# Changing a nanobody against an SRPBCC family protein

Target sequence: MKLSFIINKPANIIFDYLTDMQKFVSVHPVITKINPIENNTYLVYETLKIGFIPISFTYPVTVESNRVEKTITIRATVMRLTNIEMNFIIKEDKAFCIVEETIHFQSPLPLQSIMESIFKKQHRLLFNNIELLP

Starting nanobody sequence: QVQLQESGGGLVQPGGSLRLSCAASGFTINDVFMSWVRQAPGEGREWVSSIIKHLGLTYYADSVKGRFTIARDNVKNTLYLLMDSLKSDDTAVYYCARGNGVGIEYVESWGQGTQVTVSS

The two are predicted to dock like this:
């Protein structure tokens, strides 16, 4: 799945909010906590609402980035079944940034379209929250 | 069970000050986006202010910027709105809200509201 976002923020601000986990959690719509495990690996705590019913779960995440190239790769394994790789590139324009994202799902379950819908909604909200930063 | 209970509203003269409180239970306010939203008589709800989770950066509507201050106390699990230089246009029911983003469209839970009346 490919996504693209136009964001009226400097590239360094966007990069910082995608790579610093305390910043990331502060703007993420459904992630409630992120604890470091080791090096570039983190334990992520997430609560999704289905209607009014909250469902909470945790999963490991690795974060790799290059500040010069403005690239970020986030890999997650959710419920020990689904591997998710998110690749971000921040492209600067004089007035704004374009964030291009590629998301790859690998799961034995036929949930790809549902997961794509969830991630599209979450990431649209994530970048809206980053753009609204003071 | 998520509960939000506002207090601290009342009648105040123009130029006066009030402090609103919102006691939260069933969740940790530091882990969500918290907002104040107001509704004047006969009008829709207007977003006033938000504080993001963890880092606690604050956002304000242009109509209240410089006069209102949002704050939270993570020990008491309580959200505040400090309102200074109140105007008649600030007369409204003020709601505490939790959500997953900044703005009304991202609100998931609402409090009961507290009335603020600014009149001479």
């Amino acid at each position: 799945m490919k996504l693209s976002f136009i964001i009226n923020k400097p590239a360094n601000i966007i990069f910082d909010y995608l790579t610093d986990m305390q910043k990331f959690v502060s703007v993420h719509p459904v992630i409630t906590k992120i604890n470091p495990i080791e090096n570039n690996t983190y334990l992520v705590y997430e609560t999704l609402k289905i209607g009014f019913i909250p469902i909470s779960f945790t999963y490991p995440v690795t974060v790799e980035s290059n500040r010069v190239e403005k690239t970020i790769t986030i890999r997650a394994t959710v419920m020990r079944l689904t591997n998710i790789e998110m690749n971000f590139i921040i492209k600067e324009d004089k007035a704004f940034c374009i964030v291009e994202e590629t998301i790859h799902f690998q799961s034995p379950l036929p949930l790809q379209s549902i997961m794509e819908s969830i991630f599209k909604k979450q990431h649209r909200l994530l970048f809206n929250n980053i753009e609204l930063l003071p | 069970q998520v509960q939000l209970q506002e207090s601290g509203g009342g009648l105040v003269q123009p130029g006066g000050s009030l402090r609103l409180s919102c006691a939260a239970s069933g969740f940790t306010i530091n882990d969500v986006f918290m907002s104040w939203v107001r509704q004047a008589p006969g009008e829709g709800r207007e977003w006033v202010s938000s504080i993001i989770k963890h880092l606690g950066l604050t956002y304000y509507a242009d109509s209240v910027k410089g006069r209102f201050t949002i704050a939270r106390d993570n020990v008491k699990n309580t959200l505040y709105l400090l309102m200074d230089s109140l105007k008649s246009d600030d007369t409204a029911v003020y709601y505490c809200a939790r959500g997953n983003g900044v703005g009304i469209e991202y609100v998931e839970s609402w409090g009961q509201g507290t009335q603020v009346t600014v009149s001479s």

The target is an SRPBCC family protein from the Bacteroidota/Chlorobiota group, and the binder is a 120-residue nanobody. Numbering runs sequentially along each chain and follows no antibody scheme.

The site joins two stretches of the target. One leads from helical Tyr17, Lys23, Val25, Ser26 and Val27 through the His28 to Ile31 loop into a strand at Thr32. The other is a helix bearing Leu125, Asn128, Asn129 and Leu132, followed by Leu133 and Pro134. The nanobody meets them with its three variable loops, CDR1, CDR2 and CDR3.

All structures and effects on binding here are a prediction model's estimates, not measurements. Each mutant is made from, and compared with, the reference: the best design so far.

## p.Phe33Leu

Does p.Phe33Leu disrupt the binder's association with the target?

Yes, predicted association is weaker, and the change is dropped. In CDR1, Phe33 rests against target Val27 and Asn129, bridging the two stretches. With leucine, the binder cannot be placed reliably. Leucine is also hydrophobic, so the ring's size or flatness probably matters.

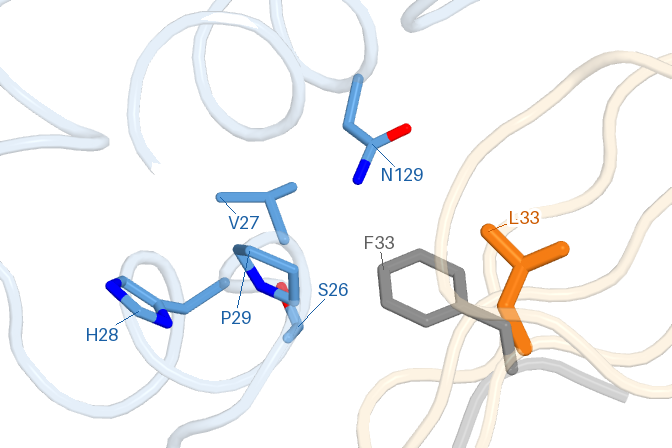
The p.Phe33Leu change, with the old side chain gray, the new one orange, and target residues including Val27 and Asn129 blue. Dashes in these pictures mark polar contacts in a single prediction; the text counts only contacts that most of the models share.

## p.Gly101Ser

Does p.Gly101Ser improve binding to the target?

No, it is predicted to be roughly neutral, so glycine stays. Gly101 in CDR3 only grazes target Asn129. Serine forms a hydrogen bond to that residue, but binder Tyr106 loses its bond to target Asn128, and the two effects may cancel.

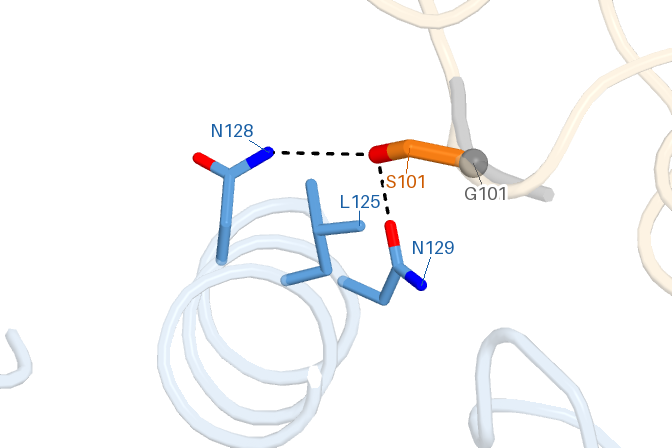
The p.Gly101Ser change beside target Leu125, Asn128 and Asn129.

## p.Phe33Val + p.Tyr59Phe + p.Gly101Arg

Does p.Phe33Val + p.Tyr59Phe + p.Gly101Arg hurt binding?

Yes, predicted binding suffers badly, and none of the changes is kept. The binder loses the Phe33 ring and the hydroxyl of CDR2's Tyr59, which lies against target Leu132, Leu133 and Pro134. It also gains a bulky cation where glycine brushes target Asn129. No dependable complex emerges, and the blame cannot be apportioned.

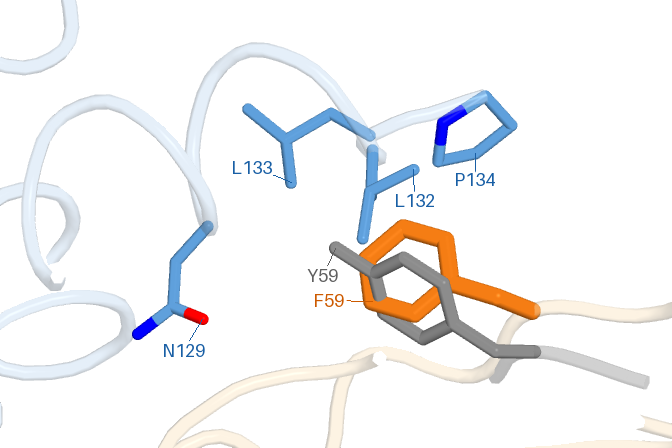
The p.Tyr59Phe change beside target Asn129, Leu132, Leu133 and Pro134.

## p.Arg98Lys

Does p.Arg98Lys sacrifice binding strength?

No, computed strength is about the same, and the reference keeps arginine. Neither side chain at this CDR3 position touches the target consistently, and both are positive, which plausibly explains the indifference.

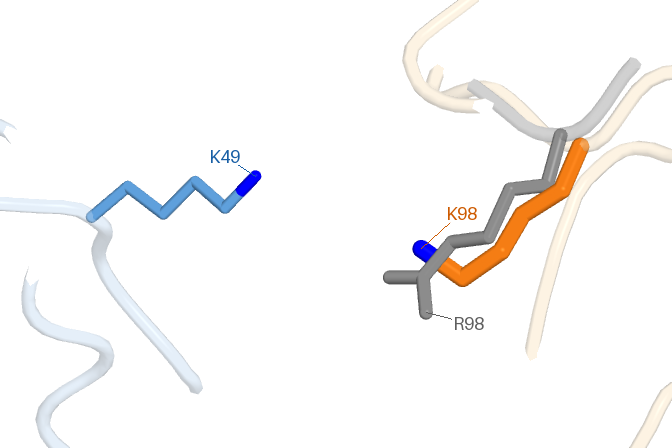
The p.Arg98Lys change with target Lys49.

## p.Leu55Ser

What happens to affinity when p.Leu55Ser is introduced?

Predicted affinity falls, so leucine stays. Leu55 in CDR2 nestles against target Tyr17, Lys23 and Ser26, whereas the serine mutant's placement is uncertain. An aromatic ring and the carbon stem of a lysine offer nonpolar surface that small, polar serine probably cannot cover.

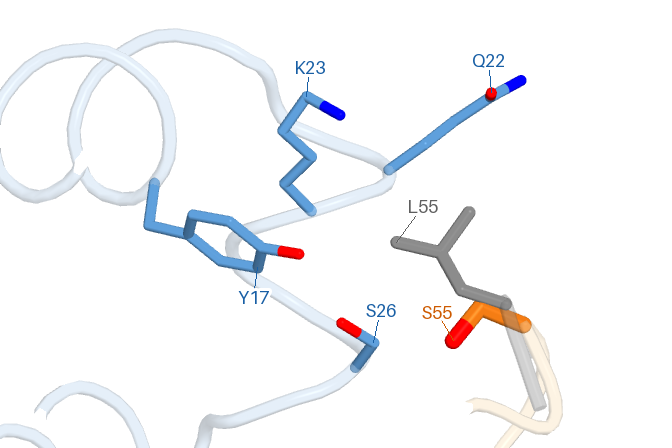
The p.Leu55Ser change among target Tyr17, Gln22, Lys23 and Ser26.

## p.Phe33Arg

Suppose p.Phe33Arg is introduced. What happens to binding?

Modelled binding decreases sharply, and the reference stands. Phenylalanine's contacts with target Val27 and Asn129 give way to a complex too uncertain to read. Arginine is large, but burying its charge beside a valine is likely costly, so size alone seems insufficient.

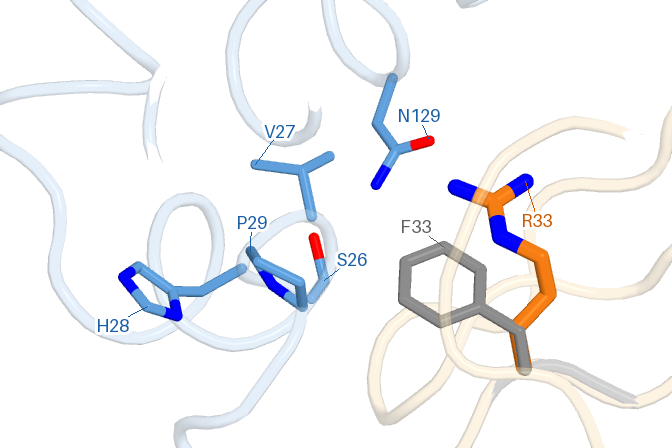
The p.Phe33Arg mutant laid onto the reference's pose, near target Val27 and Asn129.

## p.Tyr59Gln

Does p.Tyr59Gln disrupt association with the target?

Yes, association is expected to weaken, and tyrosine is retained. Binder Tyr59 covers the target's hydrophobic end, Leu132 to Pro134. The mutant has no well-defined binding position, perhaps because a flexible amide is a poor substitute for a broad ring on that surface.

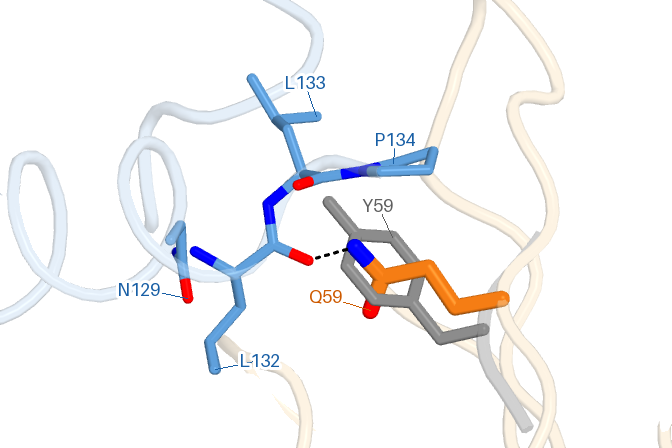
The p.Tyr59Gln change beside target Leu132, Leu133 and Pro134.

## p.Phe33Asn

Does p.Phe33Asn improve binding to the target?

No, it makes predicted binding much worse and is discarded. Asparagine could in principle hydrogen-bond to target Asn129, but no trustworthy arrangement appears. Being both shorter and more polar than phenylalanine, it presumably fails to replace the ring's packing against target Val27 and Asn129.

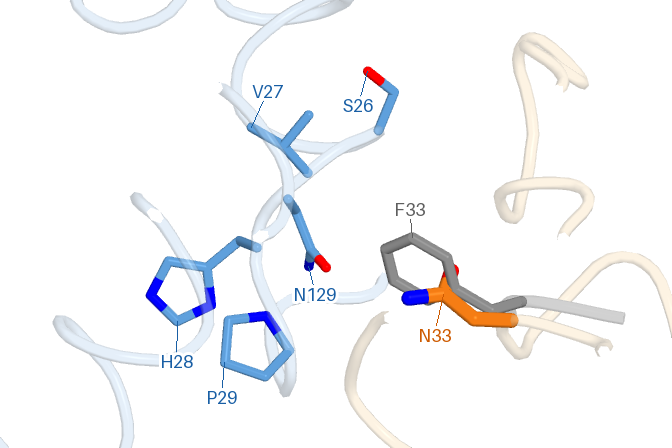
The p.Phe33Asn change near target Val27, His28 and Asn129.

## p.Asn100Gln

Does p.Asn100Gln hurt binding?

No, it is predicted to help, and this mutant becomes the reference. Like asparagine, glutamine at this CDR3 position touches target Pro29 and Leu125 and makes a backbone hydrogen bond with Asn129. Meanwhile, binder Tyr106 gains packing against target Lys121 and loses its bond to target Asn128. The extra methylene may let the loop settle better, though the contacts do not clearly explain the gain.

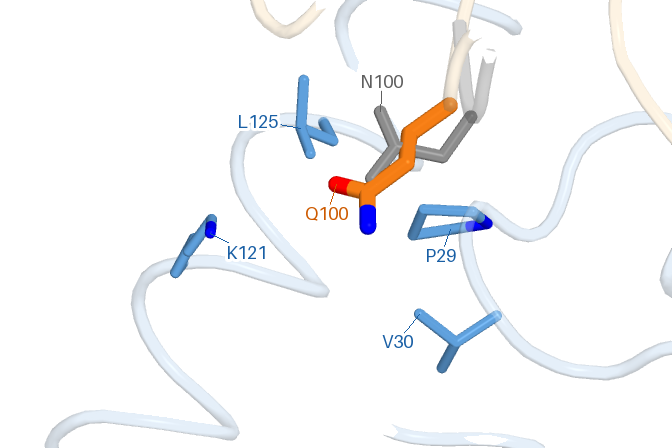
The p.Asn100Gln change among target Pro29, Val30, Lys121 and Leu125.

## p.Gly101Ser beside Gln100

With Gln100 in the binder, does p.Gly101Ser sacrifice binding strength?

No, predicted strength is essentially preserved, and glycine again stays. This time serine, like glycine, merely brushes target Leu125 and Asn129. Binder Arg98 no longer sits close to the similarly charged target Lys49, but that brings no evident benefit.

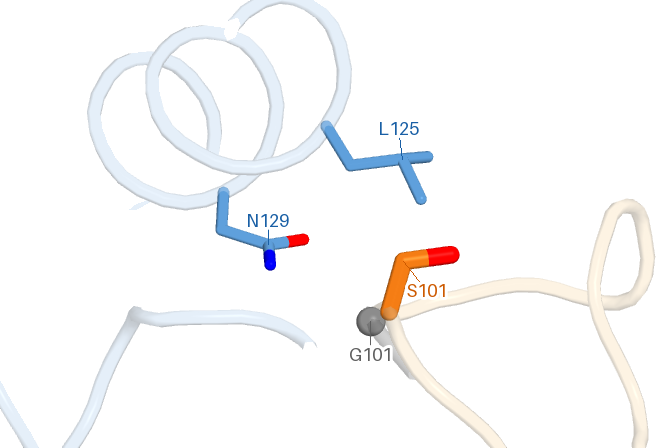
The p.Gly101Ser change beside target Leu125 and Asn129.

## p.Lys53Val

What happens to affinity when p.Lys53Val enters the binder?

Computed affinity falls steeply, and the change is dropped. Lys53 in CDR2 leans on target Ser26 and hydrogen-bonds to the backbone of target His28 and Ile31. The mutant cannot be positioned with confidence. Valine's short side chain has no hydrogen-bond donor, so it probably leaves that loop's carbonyls without a partner.

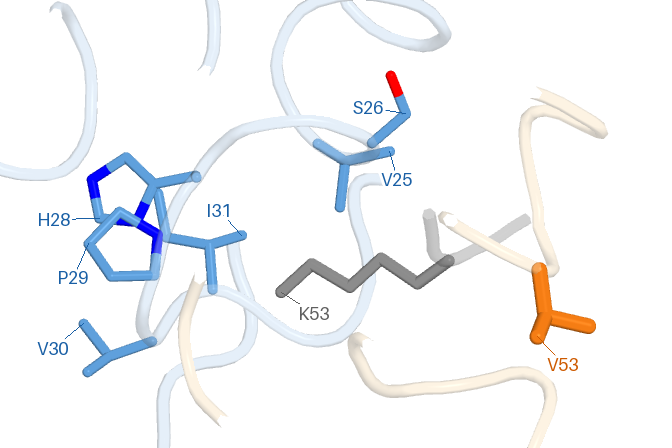
The p.Lys53Val mutant laid onto the reference's pose, near target Ser26, His28 and Ile31.

## p.Ile52Thr

Suppose p.Ile52Thr is introduced. What happens to binding?

Predicted binding increases greatly, and Thr52 joins Gln100 in the reference. Isoleucine at this CDR2 position only skims target Ser26 and Val27, while threonine sits against Ser26. Binder Lys53 and Leu55 gain backbone hydrogen bonds with that serine, and binder Leu57 now reaches target Tyr17.

The smaller, more polar side chain may let CDR2 settle closer to the helix. Binder Arg98 also parts from target Lys49, although the same separation accompanies the neutral p.Gly101Ser result.

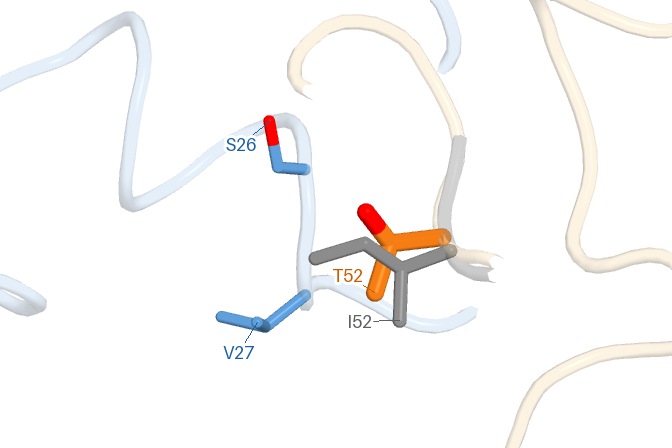
The p.Ile52Thr change beside target Ser26 and Val27.

## p.Leu57Gln

Does p.Leu57Gln disrupt association with the target?

No, modelled association is promoted, and the change is carried forward. Leu57 in CDR2 contacts target Tyr17 and Leu133. Glutamine keeps the Leu133 contact and hydrogen-bonds to target Tyr17 and Ser26. An amide appears to suit these hydroxyl-bearing residues, even though binder Lys53 and Leu55 lose their backbone bonds with Ser26.

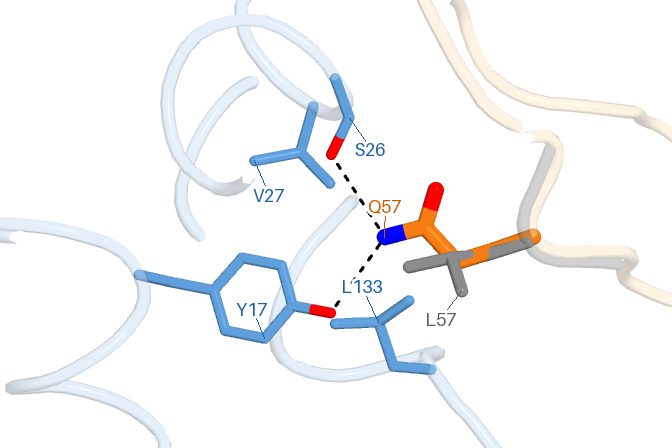
The p.Leu57Gln change among target Tyr17, Ser26 and Leu133.

## p.Phe33His

Does p.Phe33His improve binding to the target?

No, predicted binding is far worse, so phenylalanine stays. Histidine still touches target Val27 and adds a hydrogen bond to the backbone of target His28. However, it loses target Asn129, and binder Thr52 comes away from target Ser26. A smaller, polar ring apparently fills this space poorly, and the new bond does not compensate.

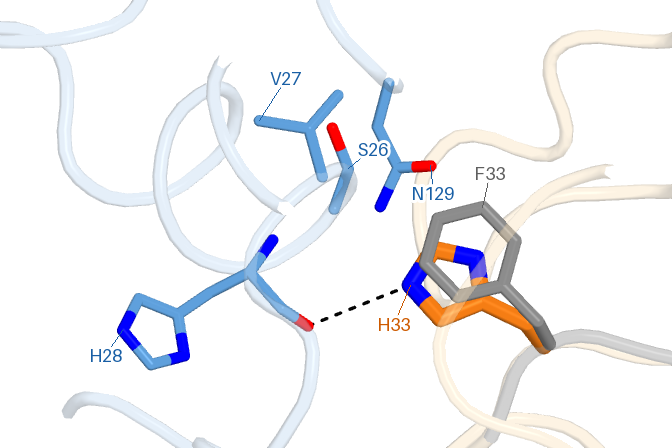
The p.Phe33His change near target Ser26, Val27, His28 and Asn129.

## p.Thr58Val + p.Gln100Val + p.Gly101Ser

Does p.Thr58Val + p.Gln100Val + p.Gly101Ser hurt binding?

Yes, computed binding is much weaker, and the reference stands. Binder positions 58 and 101 remain marginal, the first near target Pro134 and the second near Leu125 and Asn129. Binder Val100 keeps the contact with target Pro29 but lacks the backbone bond with Asn129, and binder Thr52 loses its packing against target Ser26. Valine's branching may distort CDR3, but this mutant does not isolate that change.

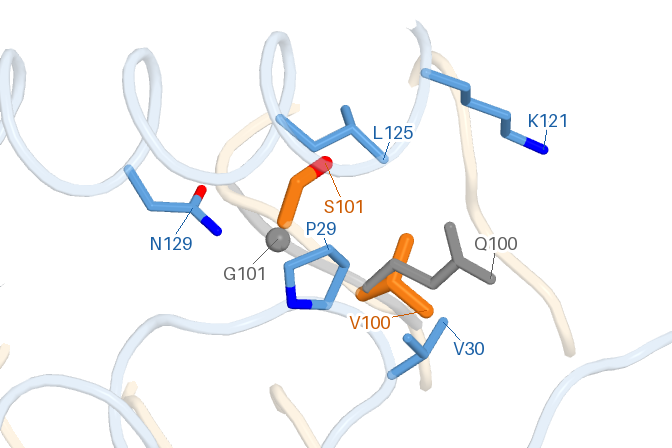
The p.Gln100Val + p.Gly101Ser changes near target Pro29, Leu125 and Asn129.

## p.Lys53Tyr + p.Gln57Leu + p.Gln100Ser

Does p.Lys53Tyr + p.Gln57Leu + p.Gln100Ser sacrifice binding strength?

Yes, a great deal of predicted strength is lost, and all three changes are dropped. They remove the amine that bonds to the target's His28 and Ile31 backbone, remove the amide that bonds to target Tyr17 and Ser26, and shorten the side chain on target Pro29. Any of these could contribute, and the mutant's geometry is too uncertain to show new contacts.

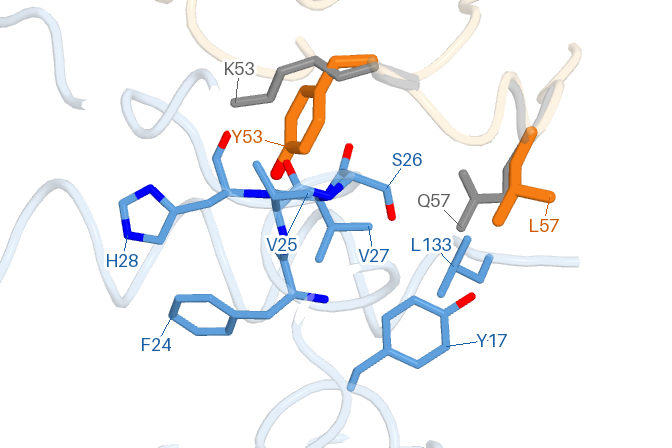
The p.Lys53Tyr + p.Gln57Leu changes laid onto the reference's pose, near target Tyr17, Ser26, His28 and Leu133.

## p.Asp31Glu + p.Val32Ser + p.Lys53Arg

What happens to affinity when p.Asp31Glu + p.Val32Ser + p.Lys53Arg is introduced?

Predicted affinity rises, and all three changes are kept. Binder Arg53 retains lysine's bonds to the target backbone at His28 and Ile31, adds one at Val25, and lies against Val25, Ser26, Ile31 and Thr32. In CDR1, Glu31 grazes target Thr32, as aspartate does, and also Lys33, while position 32 has no lasting contact before or after.

Elsewhere, binder Gln100 gains packing against target Val30 and Leu125, binder Glu108 gains a backbone hydrogen bond with target Lys49, and binder Phe33 loses target Val27. Arginine's broad, donor-rich guanidinium group plausibly suits the loop, but its contribution cannot be separated from those of the CDR1 changes.

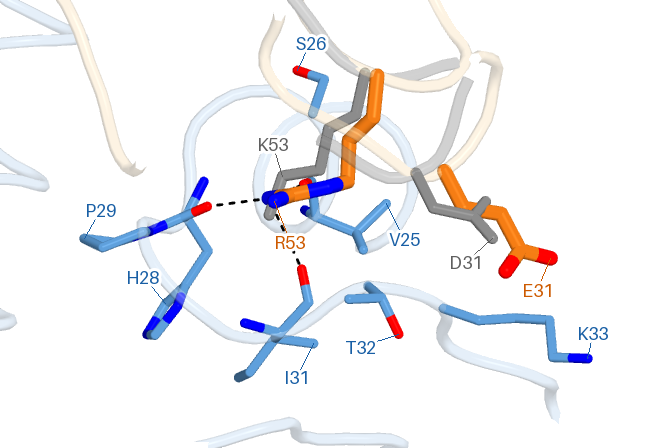
The p.Asp31Glu + p.Lys53Arg changes near target Val25, His28, Ile31, Thr32 and Lys33.

## The resulting design

The best design overall carries p.Asp31Glu + p.Val32Ser + p.Ile52Thr + p.Lys53Arg + p.Leu57Gln + p.Asn100Gln. It is predicted to bind far better than the starting nanobody, and its interface is modelled with confidence.

Final sequence: QVQLQESGGGLVQPGGSLRLSCAASGFTINESFMSWVRQAPGEGREWVSSITRHLGQTYYADSVKGRFTIARDNVKNTLYLLMDSLKSDDTAVYYCARGQGVGIEYVESWGQGTQVTVSS

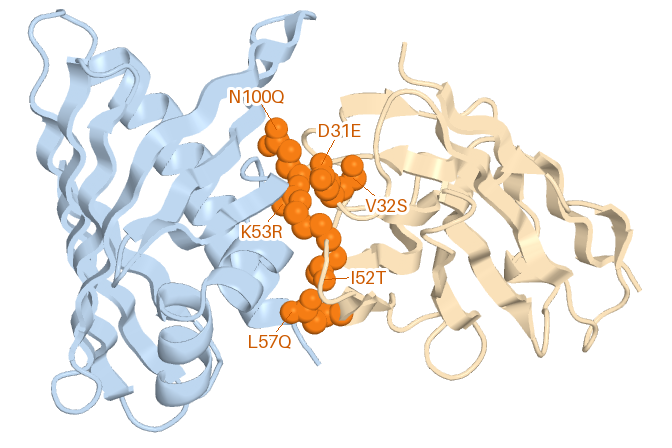
The whole final complex, with the target pale blue, the binder pale orange, and side chains that differ from the start as orange spheres.

## What this target wants from a binder

Around target Ser26 and the following loop, the predictions favor a CDR2 with well-placed polar groups: compact threonine at 52, a long hydrogen-bond donor at 53 (arginine in the best design), and glutamine at 57. Binder His54, never varied, bonds to the backbone of target Thr32.

They also favor substantial nonpolar surfaces at binder positions 33, 55 and 59: phenylalanine against target Asn129, leucine against the helix at Lys23, and tyrosine over Leu132 and Leu133. In CDR3 they prefer Gln100, spanning target Pro29 and Leu125, with the unvaried Val102, Tyr106 and Glu108 extending the interface.

Lysine at binder position 98 and serine at 101 offer no predicted gain. The changes to avoid, on these predictions, are valine at 53, serine at 55, glutamine at 59 and every tested replacement of Phe33, even one that adds a hydrogen bond.